Engineer: Our target is Cas2, a bacterial CRISPR-associated endoribonuclease, and the site consists mainly of strands, with some adjoining loops.

Target sequence: MYCILVYDISDKRVAKVLKHCRQFLNWIQNSVFEGELTEAKIEEMLIGIKKIIKKEEDSVILFSMQSNKYLKKEILGVEKSQLISNYI

Starting nanobody: QVQLQESGGGLVQAGGSLRLSCAASGRTFSTVMMGWFRQAPGTEREFVAAIIVKVRLTYYADSVKGRFTISIDKAKNTVYLQMNSLKPEDTAVYYCAATVWGGGTGTFDYWGQGTQVTVSS

The predicted pose of the binder on its target:
């Protein structure tokens, strides 16, 4: 799956998140990572992000394309949202 | 609270071009991604193109790569879809959609009403 990770993370924690995410995805620009991951690697990456971020302050959105017709969205952090899959 | 309004749909011959616009209004400063989706009668809605607003990174469905271009005018809060080399299978209602920080539980947080694109042989 091709993944796009967009984040808004406190300066206190952003360095740790970047170090973790670089193991999985390519850092493209400030606030954006992208690359190909398996579903297992996505889960591993998200578990690690959850351990670093503070849900009340930090936000992460993961977009995934499982096929050329579908875009999947997953949300971590600030709070009015929950993890969901978006197939259109 | 973002409102999306599509425009620019219409009838065009195969091989032709059309440009769709999506004007965003309301609290647009929180917008993370905007995109285009389409749905033909009797089919599921499908992804067409998306742009990450902050950095203008673009993504396309394989069926439109090389023919369609998404872009944004941040001063006007407007996203465009330039559609070239149109084919009859591109016939659909095209929807604009947006994801925002702190958004709700839906697939995407906001959707437009749609604009019809019809490509004749």
């Amino acid at each position: 799956m091709y993944c796009i990770l967009v984040y808004d993370i406190s300066d206190k924690r952003v360095a740790k998140v970047l170090k973790h995410c670089r193991q999985f995805l390519n850092w493209i620009q400030n606030s954006v990572f992208e690359g190909e991951l398996t579903e297992a690697k996505i889960e591993e990456m998200l578990i690690g992000i959850k351990k670093i971020i503070k849900k009340e302050e930090d936000s992460v959105i993961l977009f995934s394309m499982q096929s050329n017709k579908y875009l999947k969205k997953e949300i971590l952090g600030v709070e009015k949202s929950q993890l969901i899959s978006n197939y259109i | 609270q973002v409102q999306l309004q599509e425009s620019g749909g219409g009838l065009v011959q195969a091989g032709g071009s059309l440009r769709l616009s999506c004007a965003a209004s309301g609290r647009t400063f929180s917008t993370v991604m905007m995109g285009w989706f389409r749905q033909a009668p009797g089919t599921e809605r499908e992804f067409v193109a998306a742009i990450i607003v902050k950095v203008r990174l673009t993504y396309y469905a394989d069926s439109v790569k090389g023919r369609f271009t998404i872009s944004i005018d941040k001063a006007k809060n407007t996203v465009y879809l330039q559609m070239n080399s149109l084919k009859p299978e591109d016939t659909a209602v095209y929807y604009c959609a947006a994801t925002v920080w702190g958004g709700g539980t839906g697939t995407f947080d906001y959707w437009g009403q749609g604009t019809q694109v019809t490509v004749s042989s």

Analyst: All structures and binding effects here are computed, and none has been tested experimentally. Numbering runs sequentially along each chain rather than by an antibody scheme, and every mutation is in the binder.

Engineer: Binder V32 rests on target V6, F108 on target L71, and G106 grazes target K73, I84 and N86. Is binding diminished by V32->L + G106->L + F108->M?

Analyst: Yes, predicted binding is diminished. No reliable pose emerges, and the loss can't be assigned to one mutation.

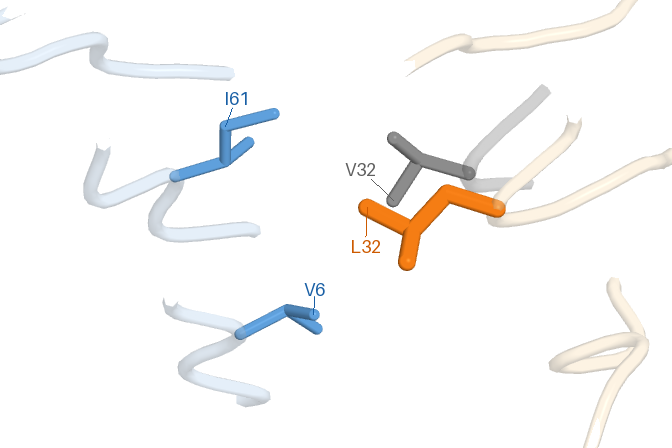
V32->L near target V6 and I61, with the old side chain gray, the new one orange and target residues blue. Each close-up shows one of several predicted models, with close polar atoms joined by dashes; the discussion ignores those that don't recur across predictions.

Engineer: In CDR3, G104 brushes target K80 and S81. How would binding shift with G104->S?

Analyst: It would probably strengthen, making this the best design so far. S104 forms a backbone hydrogen bond to target K73, and binder F108 reaches target F63, suggesting that the loop settles differently.

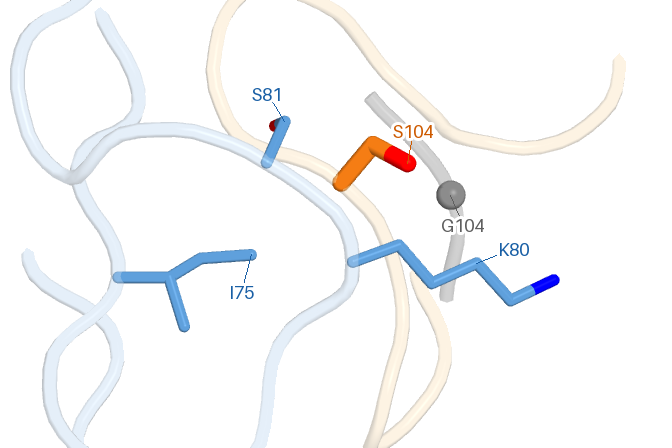
G104->S with target I75, K80 and S81.

Engineer: Binder V55 touches target Q29, T99 meets target F63 and K73, and G102 skims target V78 through K80. Would V55->S + T99->E + G102->M strengthen the grip?

Analyst: No, the predicted grip weakens greatly, with no dependable pose. A charge beside target F63 or bulk replacing glycine could be responsible.

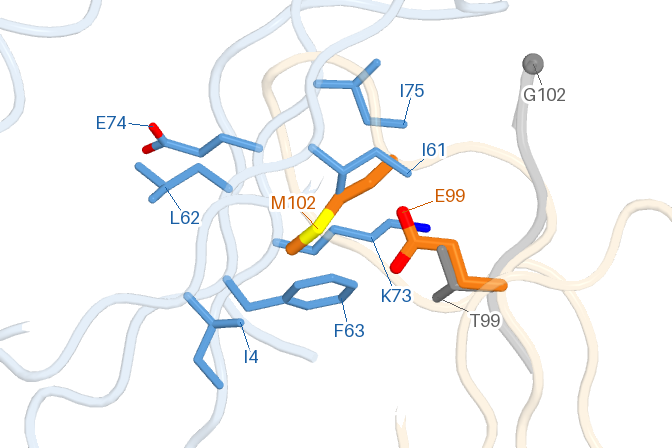
G102->M and T99->E overlaid on the earlier pose, near target I61, F63 and K73.

Engineer: Binder L57 lies against target I28, Q29 and V32, while S104 and D109 both bond to target K73. Is L57->Y + S104->N + D109->M an improvement on the best design so far?

Analyst: No, it is predicted to be a large step backward. The pose is uncertain, though losing the D109 salt bridge may contribute.

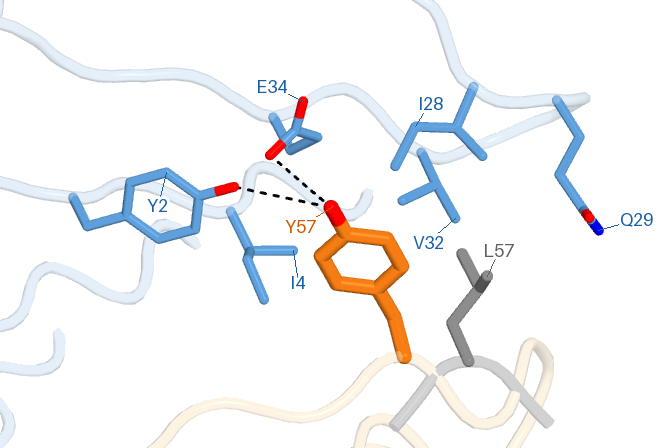
L57->Y with target I28, Q29 and V32.

Engineer: In CDR2, K54 hardly reaches target S31. True or false: K54->R would favor binding.

Analyst: False; predicted binding is about the same, so lysine stays. Arginine hydrogen-bonds to target S31, but packing lost elsewhere may offset that.

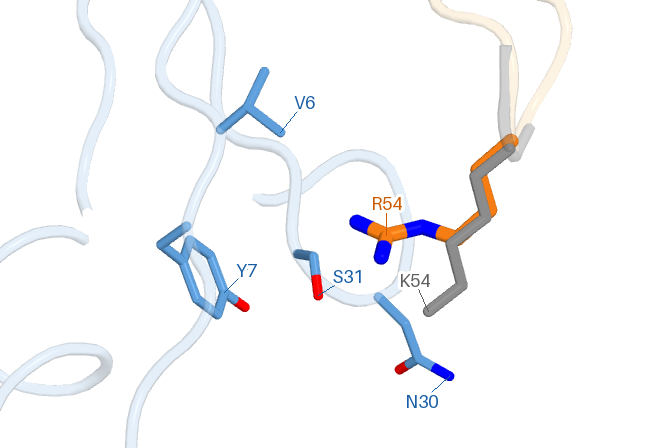
K54->R with target N30 and S31.

Engineer: In CDR1, V32 sits against target V6 and I61. Is binding diminished in the V32->E variant?

Analyst: Yes, sharply, according to the prediction, and no trustworthy pose remains. Those hydrophobic neighbors probably can't compensate a carboxylate for the water it loses.

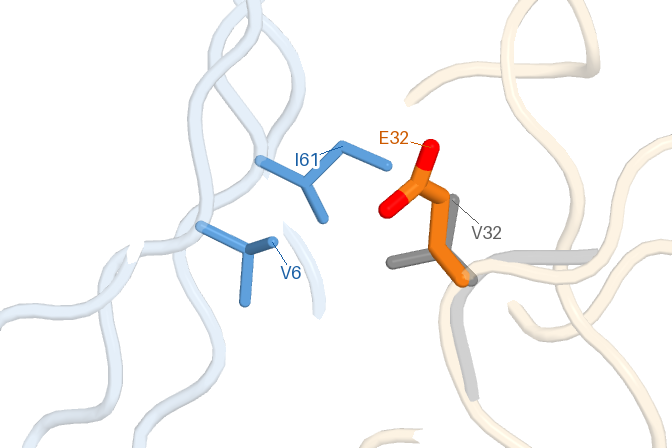
V32->E overlaid on the earlier pose, beside target V6 and I61.

Engineer: Binder G103 shares a backbone-to-backbone hydrogen bond with target K80. How would binding shift with G103->I?

Analyst: It would likely weaken. In the model, I103 makes a backbone bond to target K73 instead, and binder S104 loses its own. A branched residue may distort this glycine-rich stretch.

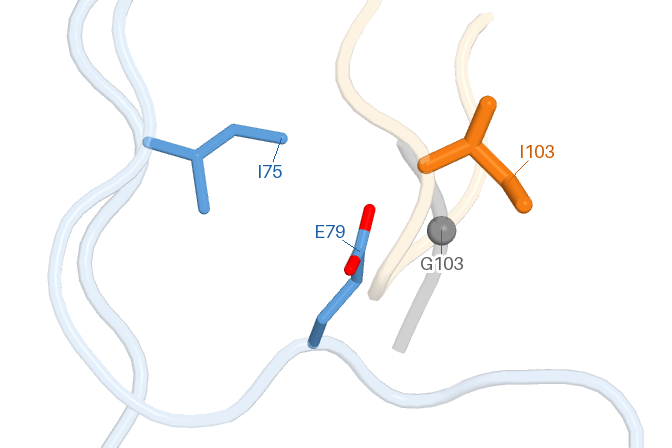
G103->I with target I75 and E79.

Engineer: In CDR3, D109 forms a salt bridge with target K73. Would D109->T tighten the grip?

Analyst: No, it weakens the modeled grip. Threonine only grazes that lysine, and binder G103 loses its bond to target K80. The charge pairing appears useful.

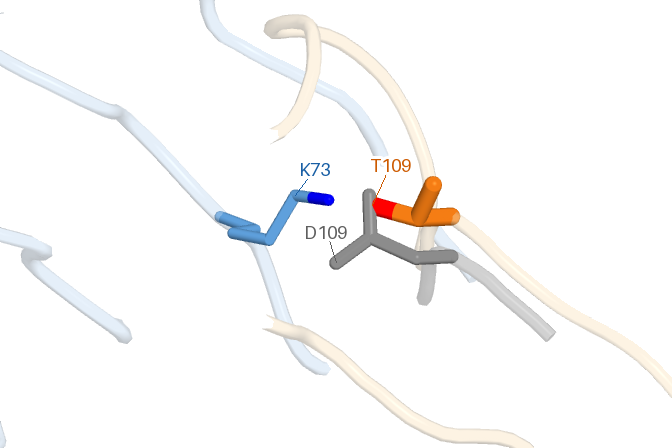
D109->T with target K73.

Engineer: Next door, F108 leans on target F63 and L71. Is F108->R an improvement?

Analyst: No, the prediction is roughly equal, so it isn't kept. Arginine finds no stable contact, and the pose shifts, bringing binder I52 against target I4 and F63. That packing may compensate for the missing ring.

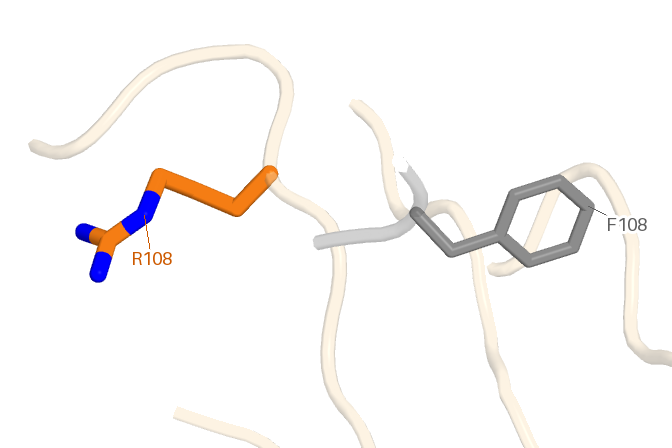
F108->R, with the old binder overlaid on the new pose.

Engineer: Binder T107 makes a backbone hydrogen bond to target K73. True or false: T107->L would favor binding.

Analyst: False; it is expected to disfavor binding. Leucine touches target L71, K72, K73 and I88, and binder G106 picks up a bond to target K73. Packing elsewhere is both gained and lost, so the contacts don't clearly explain the decline.

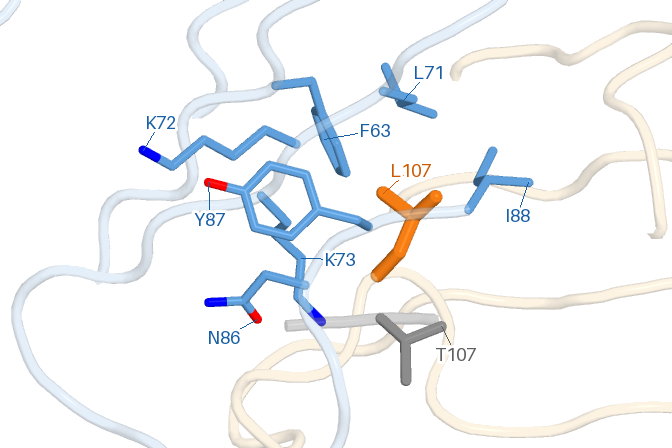
T107->L with target L71, K72, K73 and I88.

Engineer: Return to binder F108, against target F63 and L71. Is binding diminished with F108->M alone?

Analyst: No, predicted binding is enhanced, and M108 joins S104 in the best design so far. Methionine only brushes target L71 and K73, but binder T99 now reaches target I61. Perhaps the flexible side chain lets its neighbors seat better.

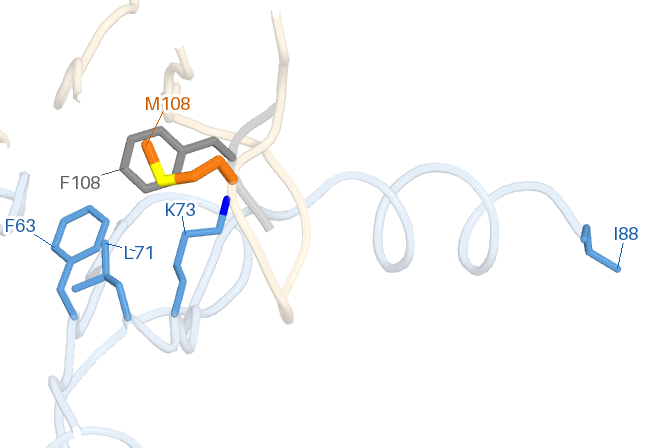
F108->M with target F63, L71 and K73.

Engineer: Binder V32 still contacts target V6 and I61. How would binding shift with V32->I?

Analyst: It would likely weaken. In the model, isoleucine keeps target V6, but both it and binder T99 lose target I61. The space seems too snug for an extra carbon.

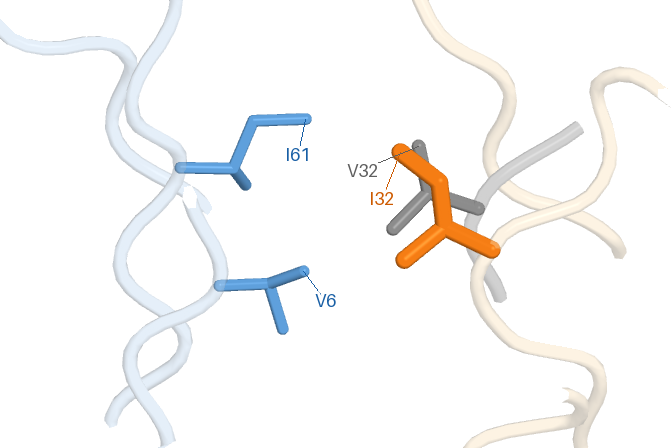
V32->I with target V6 and I61.

Engineer: Binder T99 touches target I61, F63 and K73, S104 bonds to target K73, and T105 to the backbone of target I75. Would T99->A + S104->G + T105->A strengthen the grip?

Analyst: Yes, it strengthens predicted binding, and all three carry forward. A99 retains target F63 and K73, while A105 just skims target K73 and I75. G104 keeps the backbone bond, so that needs no serine here. Smaller side chains may ease the loop's fit, but no single mutation can be credited.

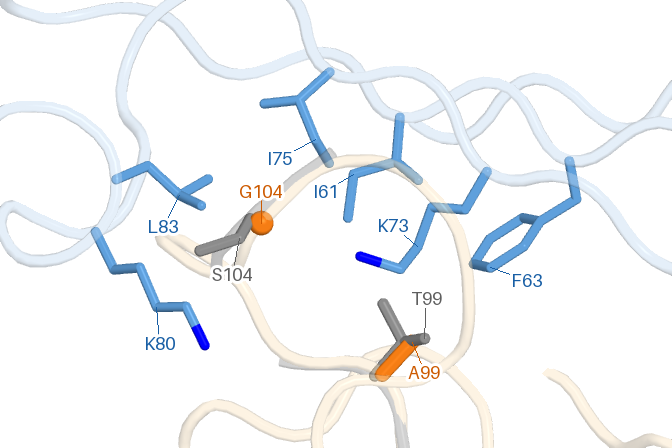
T99->A and S104->G with target I61, F63, K73 and I75.

Engineer: In CDR2, Y59 lies on target Y2, I4 and E34, hydrogen-bonding to the last. Does Y59->S improve on the best design so far?

Analyst: No, the two are predicted to be roughly equal, and tyrosine stays. Serine touches target M65, while binder I52 and L57 pick up target I4, possibly standing in for the ring.

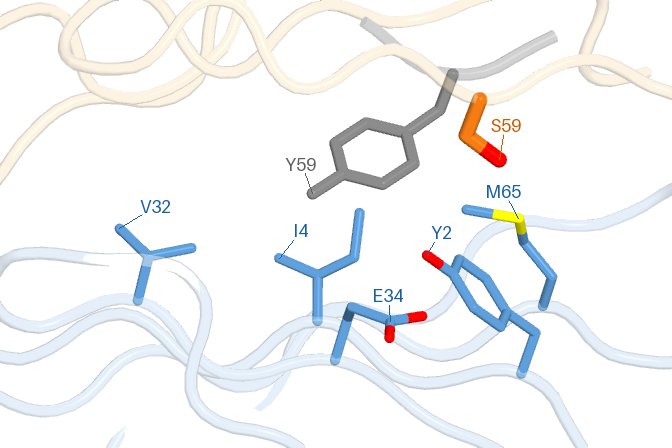
Y59->S with target Y2, I4, E34 and M65.

Engineer: In CDR1, M33 presses against target F63. True or false: M33->V would favor binding.

Analyst: False; the prediction is weaker binding. Valine still touches target F63, so the contacts offer no clear cause. Longer, unbranched methionine may fit that ring better.

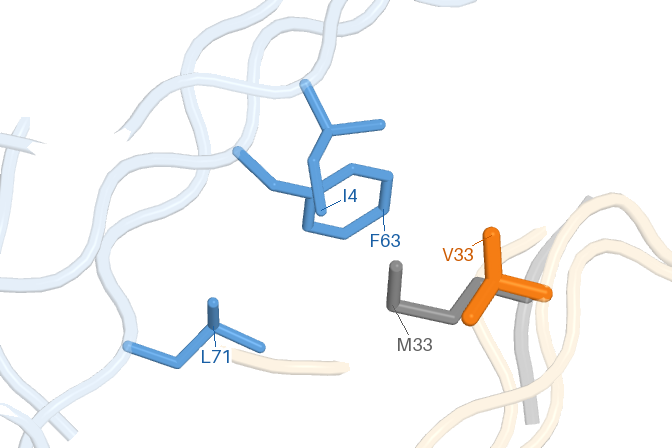
M33->V with target I4, F63 and L71.

Engineer: In CDR3, W101 spans target V6, Y7, D8, S59 and I61. Is binding diminished by W101->D?

Analyst: Yes, predicted binding is greatly diminished. Aspartate hydrogen-bonds to target S59 but lies near the like charge of target D8, and binder G102 loses its backbone bond to target K80. Lost packing and repulsion probably both hurt.

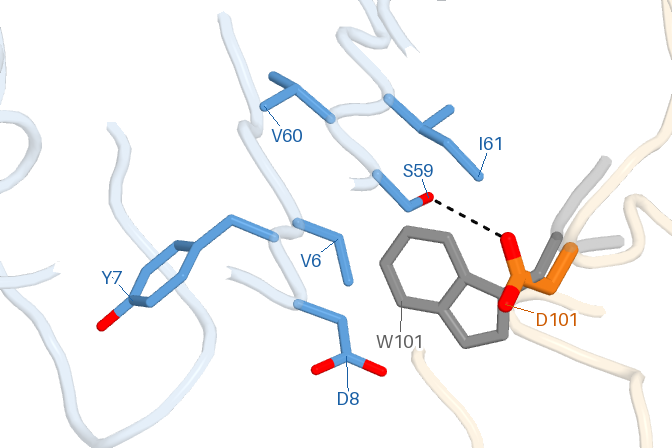
W101->D with target V6, Y7, D8, S59 and I61.

Engineer: With tryptophan on that same patch, how would binding shift with W101->N?

Analyst: It is expected to weaken greatly. Asparagine also bonds to target S59, while binder G103 loses its bond to target K80. Since a neutral replacement suffers too, losing the broad ring is probably the main cost.

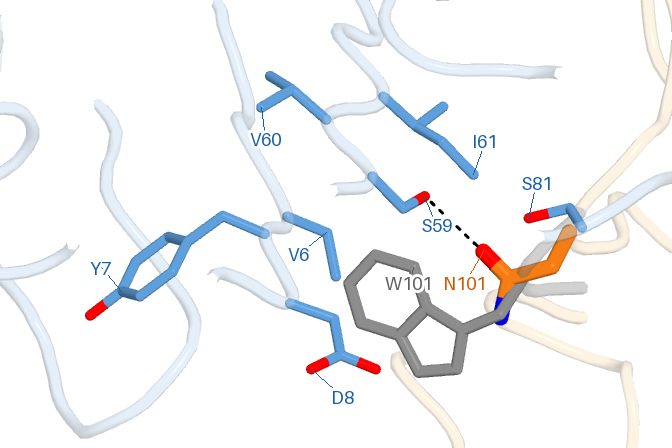
W101->N with target V6, Y7, D8, S59 and I61.

Engineer: Which design is best overall?

Analyst: The one carrying T99->A + T105->A + F108->M, with position 104 back at glycine. It is predicted to bind far better than the start, with a confidently modeled interface.

Final sequence: QVQLQESGGGLVQAGGSLRLSCAASGRTFSTVMMGWFRQAPGTEREFVAAIIVKVRLTYYADSVKGRFTISIDKAKNTVYLQMNSLKPEDTAVYYCAAAVWGGGAGTMDYWGQGTQVTVSS

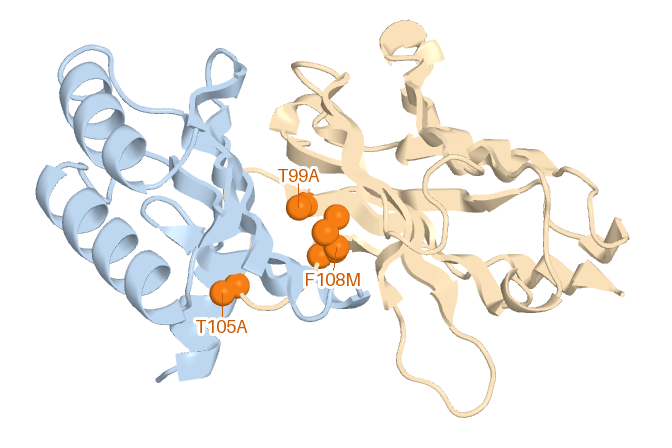
The final complex, with the target pale blue, the binder pale orange and side chains that differ from the start as orange spheres.

Engineer: What does this target want from a binder?

Analyst: The predictions favor hydrophobic packing on its strands: a broad aromatic at binder 101 over target V6 through D8 and I61, a compact valine at 32, and methionine at 33 against target F63. They also favor an acidic binder 109 paired with target K73, and a CDR3 rich in small residues, making backbone bonds to target K73 and K80.

At binder 108, methionine is preferred to phenylalanine or arginine, while 54 tolerates arginine and 59 serine without gain. The predictions argue against small polar residues at 101, charge or extra bulk at 32, and the branched replacements tried at 33, 103, 107 and 109, even where they add contacts.